# Nanobody mutations against a bacterial TIR domain

The target is a toll/interleukin-1 receptor (TIR) domain-containing protein from Pseudomonadota.

Target sequence: MAILLDTLSTYSTRFSKSANNYNFTLRPKKVFLCHSHRDSQYVEGFIQLLKEENIEVYVDWQDETMPEKPNRETASKIQQKIQEADYFFFLATPNSVKSRWCPWEIGYADGVKKYESIFIIPTQDKYGTYYGNEYLELYQMIDRSSKGNLCFWKPFEEYGKLLVSLKY

Starting nanobody: QVKLEESGGGLVQAGRSLRLSCAASEHLDSFYPMGWFRQAPGKERESVAVIFRVGGRTSYADSVKGRFTISRDNAKKTLYLQMNSLKPEDTAVYYCAAERGPRSREISWGQGTQVTVSS

In silico complex, binder last:
């Protein structure tokens, strides 16, 4: 089942900026979240969804998108954060799939990270349009199972693995 | 319905090579990835090699890395598995698989071809 953009909007209404201070039991796995700078609401919604599903990972997303006028300093900082993260997630939305810079970030991640650490989060709008399908030919998917659980899938896997398993 | 038909299996001595073929009933660009799987008696089916549509990216099981090579020929609608330096542990039924569309996750399987590696 798809992650609906309207569902992310609903989760964002419960988002608290202090939610970045999770009570992690150990050093959390770190996620670099590739997204459009225009999607802060959907990003906040996704972080809140992870919290409500008890998925204890640290999501690194703030202040690290390429500006419209690119610069080398910002590019280098993004590259460093992608290298240092345990996982790379791409939140695929109408905005992020049209971004000139998300493909650059994904290409860099492909070059420096293992396949197993790269995930696409496809989303669906209220008209039934999916976003991110082009990347799912190359990378793993994060989506909901038929039972509604957040899972990830590798190619050829009939059943998803619970996303909570990534925290270990 | 896509049809996948494996061939090239048989009995072979350890240290020798075989090439498996998988003929598809439609163009290989119809599939998100294609792959080879195997199942030994009493074991679960396991992934051997996967080839992705874009960029020719491949993935191999650790037990076969460096010995097996997956490839495809779009003009012939055929997926290949070159198996070198065969070991008795490679004895299994080998299956061709193709996955259509990332959202559907529909997987098509061939009937399998037996590979038996003797000492």
């Amino acid at each position: 089942m798809a992650i609906l953009l309207d569902t992310l909007s609903t989760y964002s209404t419960r988002f608290s900026k202090s939610a970045n201070n999770y009570n992690f039991t150990l050093r959390p796995k770190k996620v670099f979240l590739c997204h459009s700078h225009r999607d802060s609401q959907y990003v906040e919604g996704f972080i809140q969804l992870l919290k409500e599903e008890n998925i204890e990972v640290y999501v690194d997303w703030q202040d690290e998108t390429m500006p419209e006028k690119p610069n080398r300093e910002t590019a280098s900082k993004i590259q460093q954060k992608i290298q240092e993260a345990d996982y790379f997630f791409f939140l695929a939305t109408p905005n992020s799939v049209k971004s000139r810079w998300c493909p650059w970030e994904i290409g860099y991640a492909d070059g420096v990270k293992k396949y197993e650490s790269i995930f696409i989060i496809p989303t669906q709008d209220k008209y039934g349009t999916y976003y991110g399908n082009e990347y799912l030919e190359l990378y793993q998917m994060i989506d909901r199972s038929s039972k509604g659980n957040l899972c990830f899938w590798k190619p050829f896997e009939e059943y998803g693995k619970l996303l909570v398993s990534l925290k270990y | 319905q896509v049809k996948l038909e494996e061939s090239g299996g048989g009995l072979v001595q350890a240290g020798r090579s075989l090439r498996l073929s998988c003929a598809a009933s439609e163009h290989l660009d119809s599939f998100y990835p294609m792959g080879w799987f195997r199942q030994a008696p009493g074991k679960e089916r396991e992934s051997v090699a996967v080839i992705f549509r874009v960029g020719g990216r491949t993935s191999y099981a650790d037990s076969v890395k460096g010995r097996f090579t997956i490839s495809r020929d779009n003009a012939k609608k055929t997926l290949y598995l070159q198996m070198n330096s065969l070991k008795p542990e490679d004895t299994a039924v080998y299956y061709c698989a193709a996955e259509r569309g990332p959202r559907s996750r529909e997987i098509s399987w061939g009937q399998g071809t037996q590979v038996t590696v003797s000492s």

The target site includes helical residues Asp110, Glu137 and Leu138, strand residues Tyr130, Met141, Asp143 and Trp153, and a loop from Pro155 to Glu158. The starting binder has no reliably predicted position on the target.

Every structure and effect described here comes from computational prediction, and none is measured. Numbering runs sequentially along each chain and follows no antibody scheme. Each design is built on the best design so far and compared with it, and its mutations are kept only where stated.

## Gly35Lys

Gly35 lies in CDR1, with no contacts that can be assigned. Swap in lysine and the nanobody ends up a weaker predicted binder. Its placement stays uncertain, so contacts cannot explain the loss.

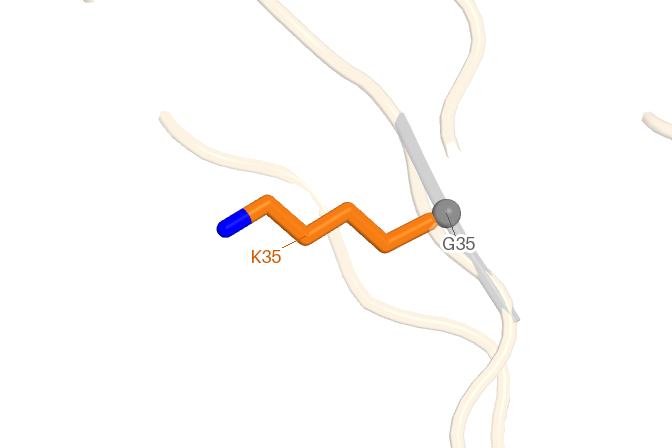
Gly35Lys, with the old residue gray and the new one orange; target residues, blue in close-ups, are too distant to appear here. Only one of the repeated predictions is pictured each time, with dashes for its possible hydrogen bonds; only those that persist from model to model count as bonds in the text.

## Glu99Trp

Glu99, in CDR3, also has no defined partner. Tryptophan here disfavors modelled binding. Trading the acid for a bulky aromatic ring leaves the binder without a dependable pose.

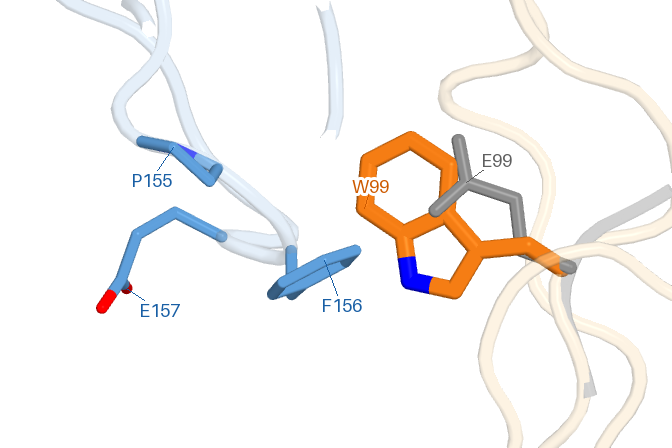
Glu99Trp with target Pro155, Phe156 and Glu157.

## Tyr32Phe, Pro102Asn and Ile107Tyr

These mutations remove a hydroxyl in CDR1 and put an amide and an aromatic ring in CDR3, all at positions without established contacts. Together they compromise predicted affinity. No clear interface emerges, and their effects cannot be separated.

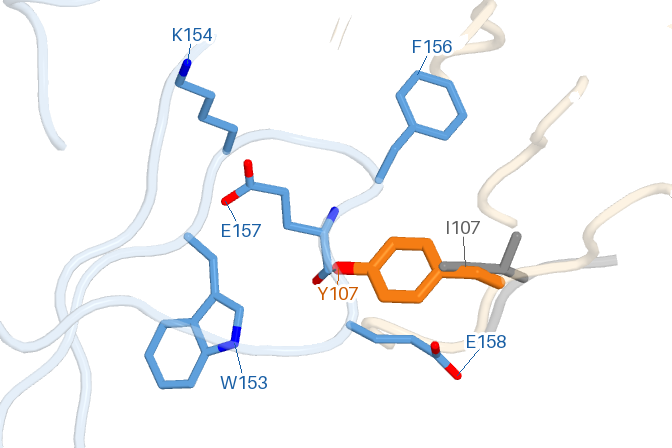
Ile107Tyr with target Trp153, Phe156 and Glu158.

## Phe52Tyr, Arg105Ser and Ile107Leu

Phe52 is in CDR2 and Arg105 and Ile107 are in CDR3, their partners undetermined. With an added hydroxyl, a lost charge and a shifted branch, respectively, the nanobody is expected to prove an inferior binder. The complex is too uncertain to suggest why.

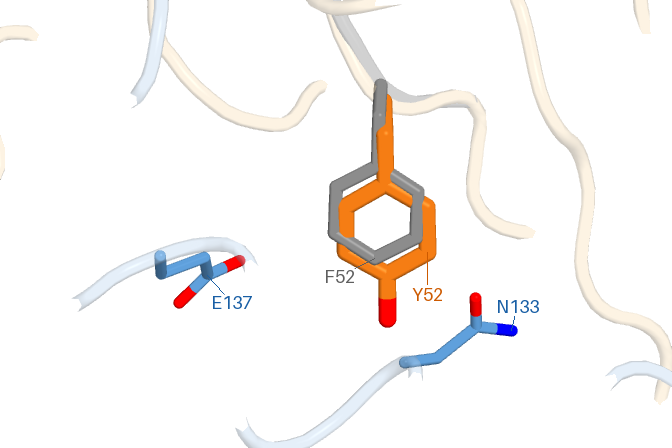
Phe52Tyr with target Asn133 and Glu137.

## Glu99Gln

The binder's Glu99, still without a known partner, becomes a neutral amide of the same length. Predicted binding is up, and the mutation is kept.

The binder now takes a defined position, with Gln99 lying against target Phe156 and hydrogen bonding to its backbone. Glutamine can donate a hydrogen bond where charged glutamate cannot, and removing the charge may also ease the approach to this acidic loop.

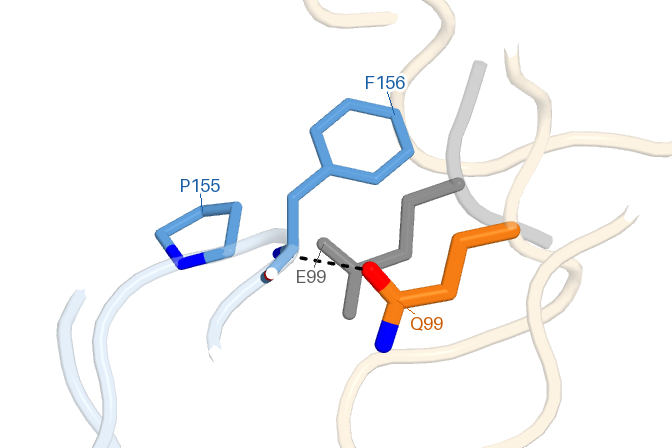
Glu99Gln with target Pro155 and Phe156.

## Arg103Tyr

Arg103 in CDR3 rests against target Tyr130 and hydrogen bonds to Asn133. Swap in tyrosine and modelled binding ends up weaker. The pose becomes uncertain again, perhaps because a rigid ring cannot reproduce arginine's flexible reach.

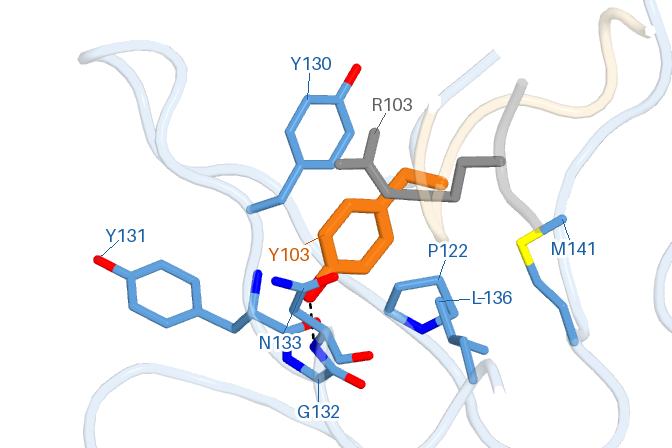
Arg103Tyr with target Tyr130, Asn133 and their neighbors.

## Ala98Gly, Pro102Tyr and Ile107Met

In CDR3, Ala98 grazes target Phe156, Pro102 meets target Leu136, and Ile107 leans on Phe156. Changing them to glycine, tyrosine and methionine disfavors computed binding. The binder can no longer be placed reliably. A more flexible loop could contribute, but no single mutation can be blamed.

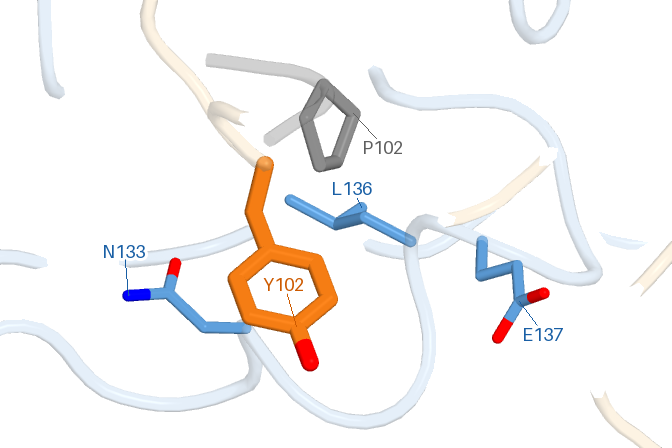
Pro102Tyr with target Asn133, Leu136 and Glu137.

## Arg105Met

Arg105 in CDR3 forms a salt bridge with target Asp143 and lies against Trp153. Mutation to methionine compromises predicted affinity, and the defined pose is lost. Methionine offers a long chain for packing but no charge, which suggests that the salt bridge helps locate the binder.

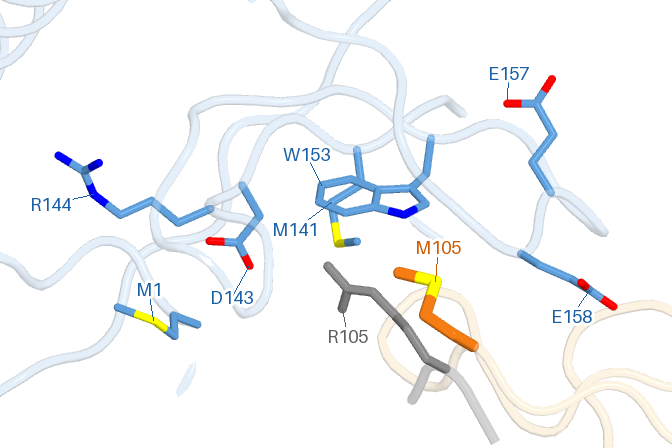
Arg105Met with target Asp143, Trp153 and Glu158.

## Pro33Val

Pro33 in CDR1 sits against target Pro155 and Phe156. With valine installed, the nanobody is predicted to be a superior binder, and Pro33Val joins Glu99Gln in the best design so far.

Val33 touches the same residues, so the contacts do not explain the gain. Releasing proline's backbone constraint while staying nonpolar may allow a better fit.

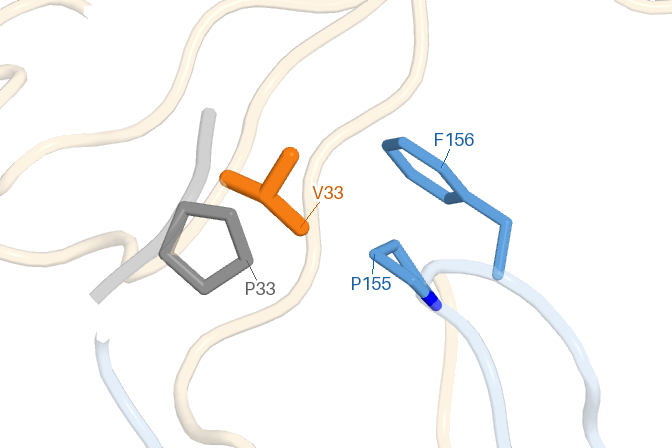
Pro33Val with target Pro155 and Phe156.

## Arg53Val

Arg53 in CDR2 makes a salt bridge with target Glu137. With valine, the prediction is that binding is down.

Val53 finds no lasting partner. Elsewhere, the binder's Val50 and Phe52 gain packing with target Pro155 and Tyr115, respectively, and its Arg105 hydrogen bonds to the backbone of target Glu158. These additions apparently cannot replace the charge pair.

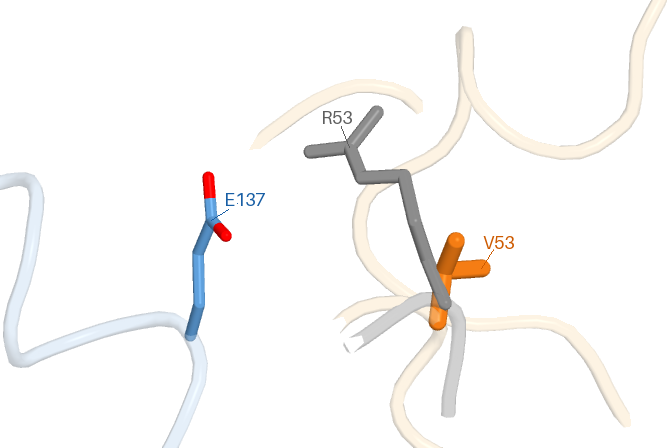
Arg53Val with target Glu137.

## Phe52Lys

The binder's Phe52 presses against target Pro155. Swap in lysine and the expected result is a weaker binder.

Lys52 hydrogen bonds to target Tyr115 and the Leu138 backbone, while binder Tyr32 picks up Pro155. Aromatic rings pack well against proline, and the new bonds may not repay the lost ring and the cost of drawing lysine out of water.

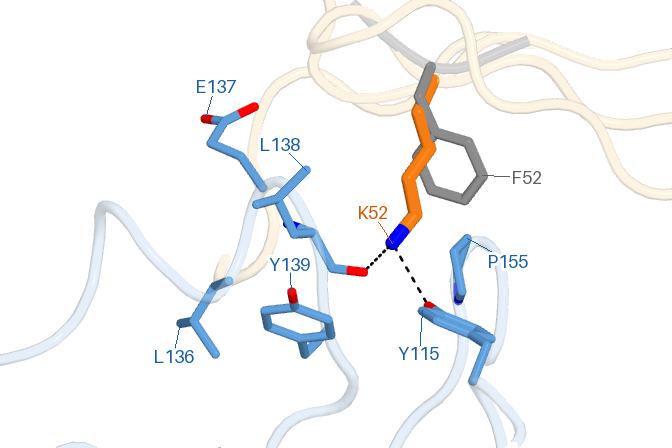
Phe52Lys with target Tyr115, Leu138 and Pro155.

## Gly101Ser

Gly101 in CDR3 makes no consistent contact with the target. Serine here has an essentially neutral influence on predicted binding and is not kept. It finds no steady partner either, which probably explains the indifference.

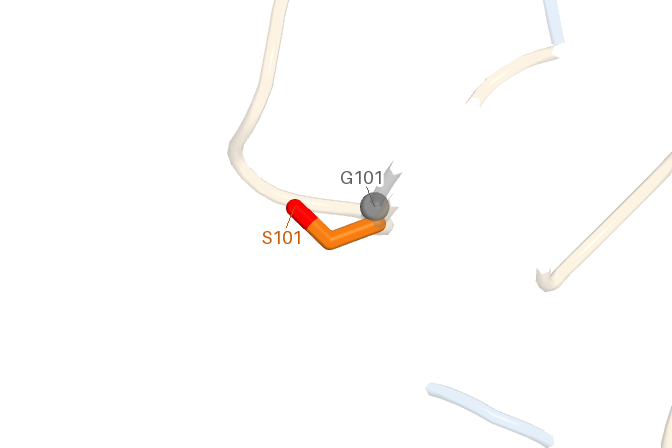
Gly101Ser, with no target residue near enough to draw.

## Ile107Arg

The binder's Ile107 provides nonpolar contact with target Phe156. The arginine mutation compromises modelled affinity.

Arg107 still touches Phe156 and adds hydrogen bonds to the target backbone at Phe156 and Glu157, so contacts alone do not account for the loss. A compact hydrophobic side chain may suit the ring better than a long, charged one.

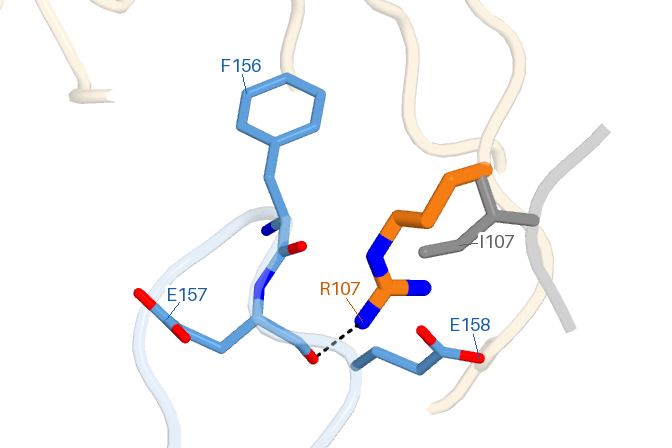
Ile107Arg with target Phe156, Glu157 and Glu158.

## Pro102Arg

The binder's Pro102 lies against target Leu136. With arginine in its place, computed binding is down.

Arg102 hydrogen bonds to the target backbone at Leu136 and Tyr139 and contacts Glu137 and Met141. Binder Tyr32 gains target Pro155, while binder Val54 loses Glu137. Proline's shaping of CDR3 may be worth more than the added bonds.

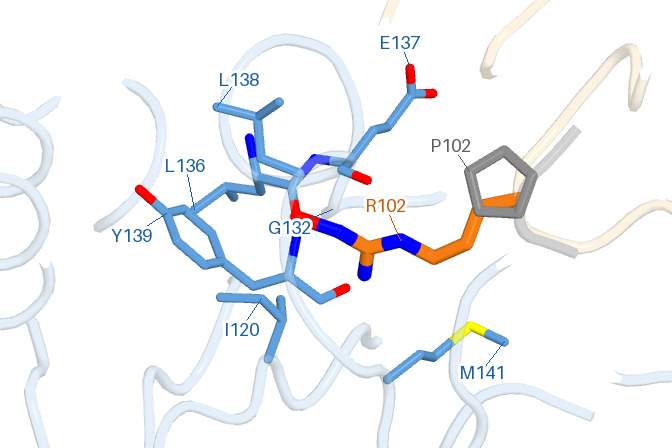
Pro102Arg with target Leu136, Glu137, Tyr139 and Met141.

## Ser30Asn, Tyr32Arg and Glu106Tyr

Tyr32 in CDR1 rests on target Glu137, while Ser30 in CDR1 and Glu106 in CDR3 have no stable partners. With all three mutations installed, the nanobody is predicted to be a far superior binder, and all are kept.

Arg32 hydrogen bonds to the target backbone at Glu137 and Tyr139 and packs against Glu137 and Pro155. Asn30 remains unengaged, and Tyr106 only brushes target Glu158. In CDR2, Phe52 and Arg57 gain target Leu138, and Val54 gains target Glu134. Binder Val33 and Pro102 let go of Pro155 and Leu136, respectively.

Arg32 makes the most visible new contacts, but removing the binder's Glu106 may also reduce repulsion from this acidic surface. The gain belongs to the set, since none is tested alone.

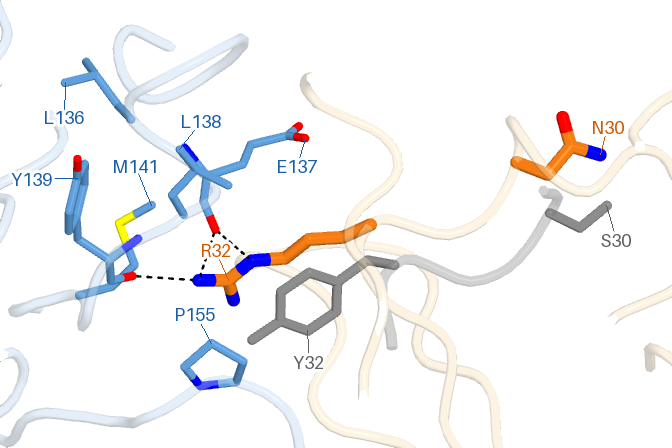
Tyr32Arg and Ser30Asn with target Glu137, Tyr139 and Pro155.

## Gly35Lys, Arg57Val and Arg105Pro

Binder Gly35 just reaches target Phe156. Arg57 pairs with target Asp110 and touches Leu138, while binder Arg105 pairs with target Asp143 and lies against Trp153 and Glu158. Swap in lysine, valine and proline, and predicted binding ends up far weaker.

The binder adopts a different pose, with Lys35 forming a salt bridge to target Glu158, Val57 meeting target Phe156, and Pro105 disengaged. Losing the arginine salt bridges is a plausible cause, though the combined changes prevent firm attribution.

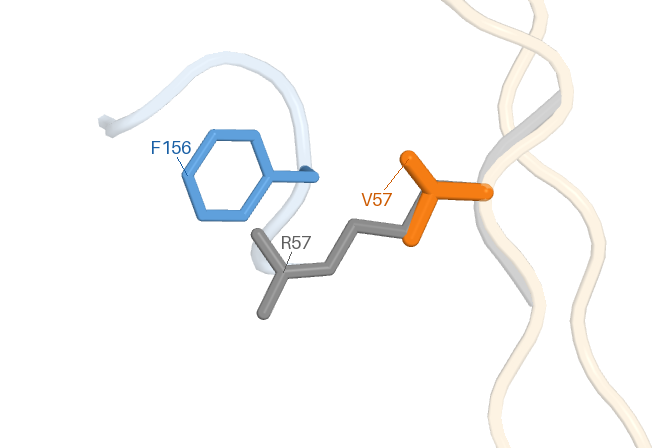
Arg57Val with target Phe156.

## Gln99Asn

The binder's Gln99 packs against target Phe156 and hydrogen bonds to its backbone. Asparagine, one methylene shorter, strongly disfavors modelled binding.

Asn99 keeps the packing but loses the hydrogen bond, and the backbone of binder Ile107 loses its bond to target Glu158. Taken with glutamate and tryptophan, this suggests that the position needs both a neutral amide and glutamine's reach.

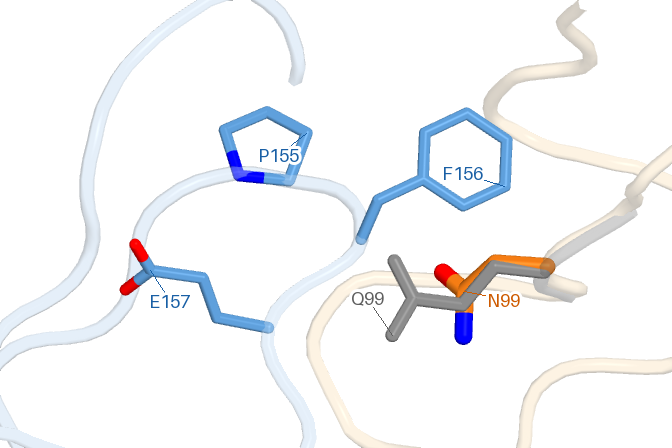
Gln99Asn with target Pro155, Phe156 and Glu157.

## The resulting design

The best design overall carries Ser30Asn, Tyr32Arg, Pro33Val, Glu99Gln and Glu106Tyr. It is predicted to bind far better than the starting nanobody, with a confidently modelled interface.

Final sequence: QVKLEESGGGLVQAGRSLRLSCAASEHLDNFRVMGWFRQAPGKERESVAVIFRVGGRTSYADSVKGRFTISRDNAKKTLYLQMNSLKPEDTAVYYCAAQRGPRSRYISWGQGTQVTVSS

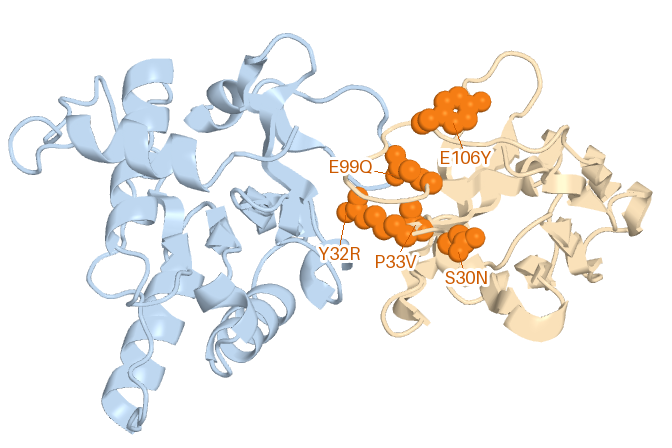
The final complex, with the target pale blue, the binder pale orange and the mutated side chains as orange spheres.

## What the target wants from a binder

The predictions favor nonpolar packing around target Phe156, supplied by the binder's Val33, Val50, Ala97, Ile107 and framework Phe37, with Gln99 reaching the target backbone. Binder Phe52 and Val54 extend the packing over target Leu138, and binder Pro102 and Arg103 cover target Tyr130.

They also favor arginines facing the target's acids: binder Arg53, Arg57 and Arg105 pair with Glu137, Asp110 and Asp143, respectively. Binder Arg32 adds hydrogen bonds to the target backbone, although its benefit is seen only alongside Asn30 and Tyr106.

The predictions argue against shortening or charging the binder's Gln99, removing its salt-bridging arginines, or replacing Arg103 with tyrosine. Positive charge also needs the right position: lysine at 52 and arginine at 102 or 107 each add hydrogen bonds yet lower predicted binding.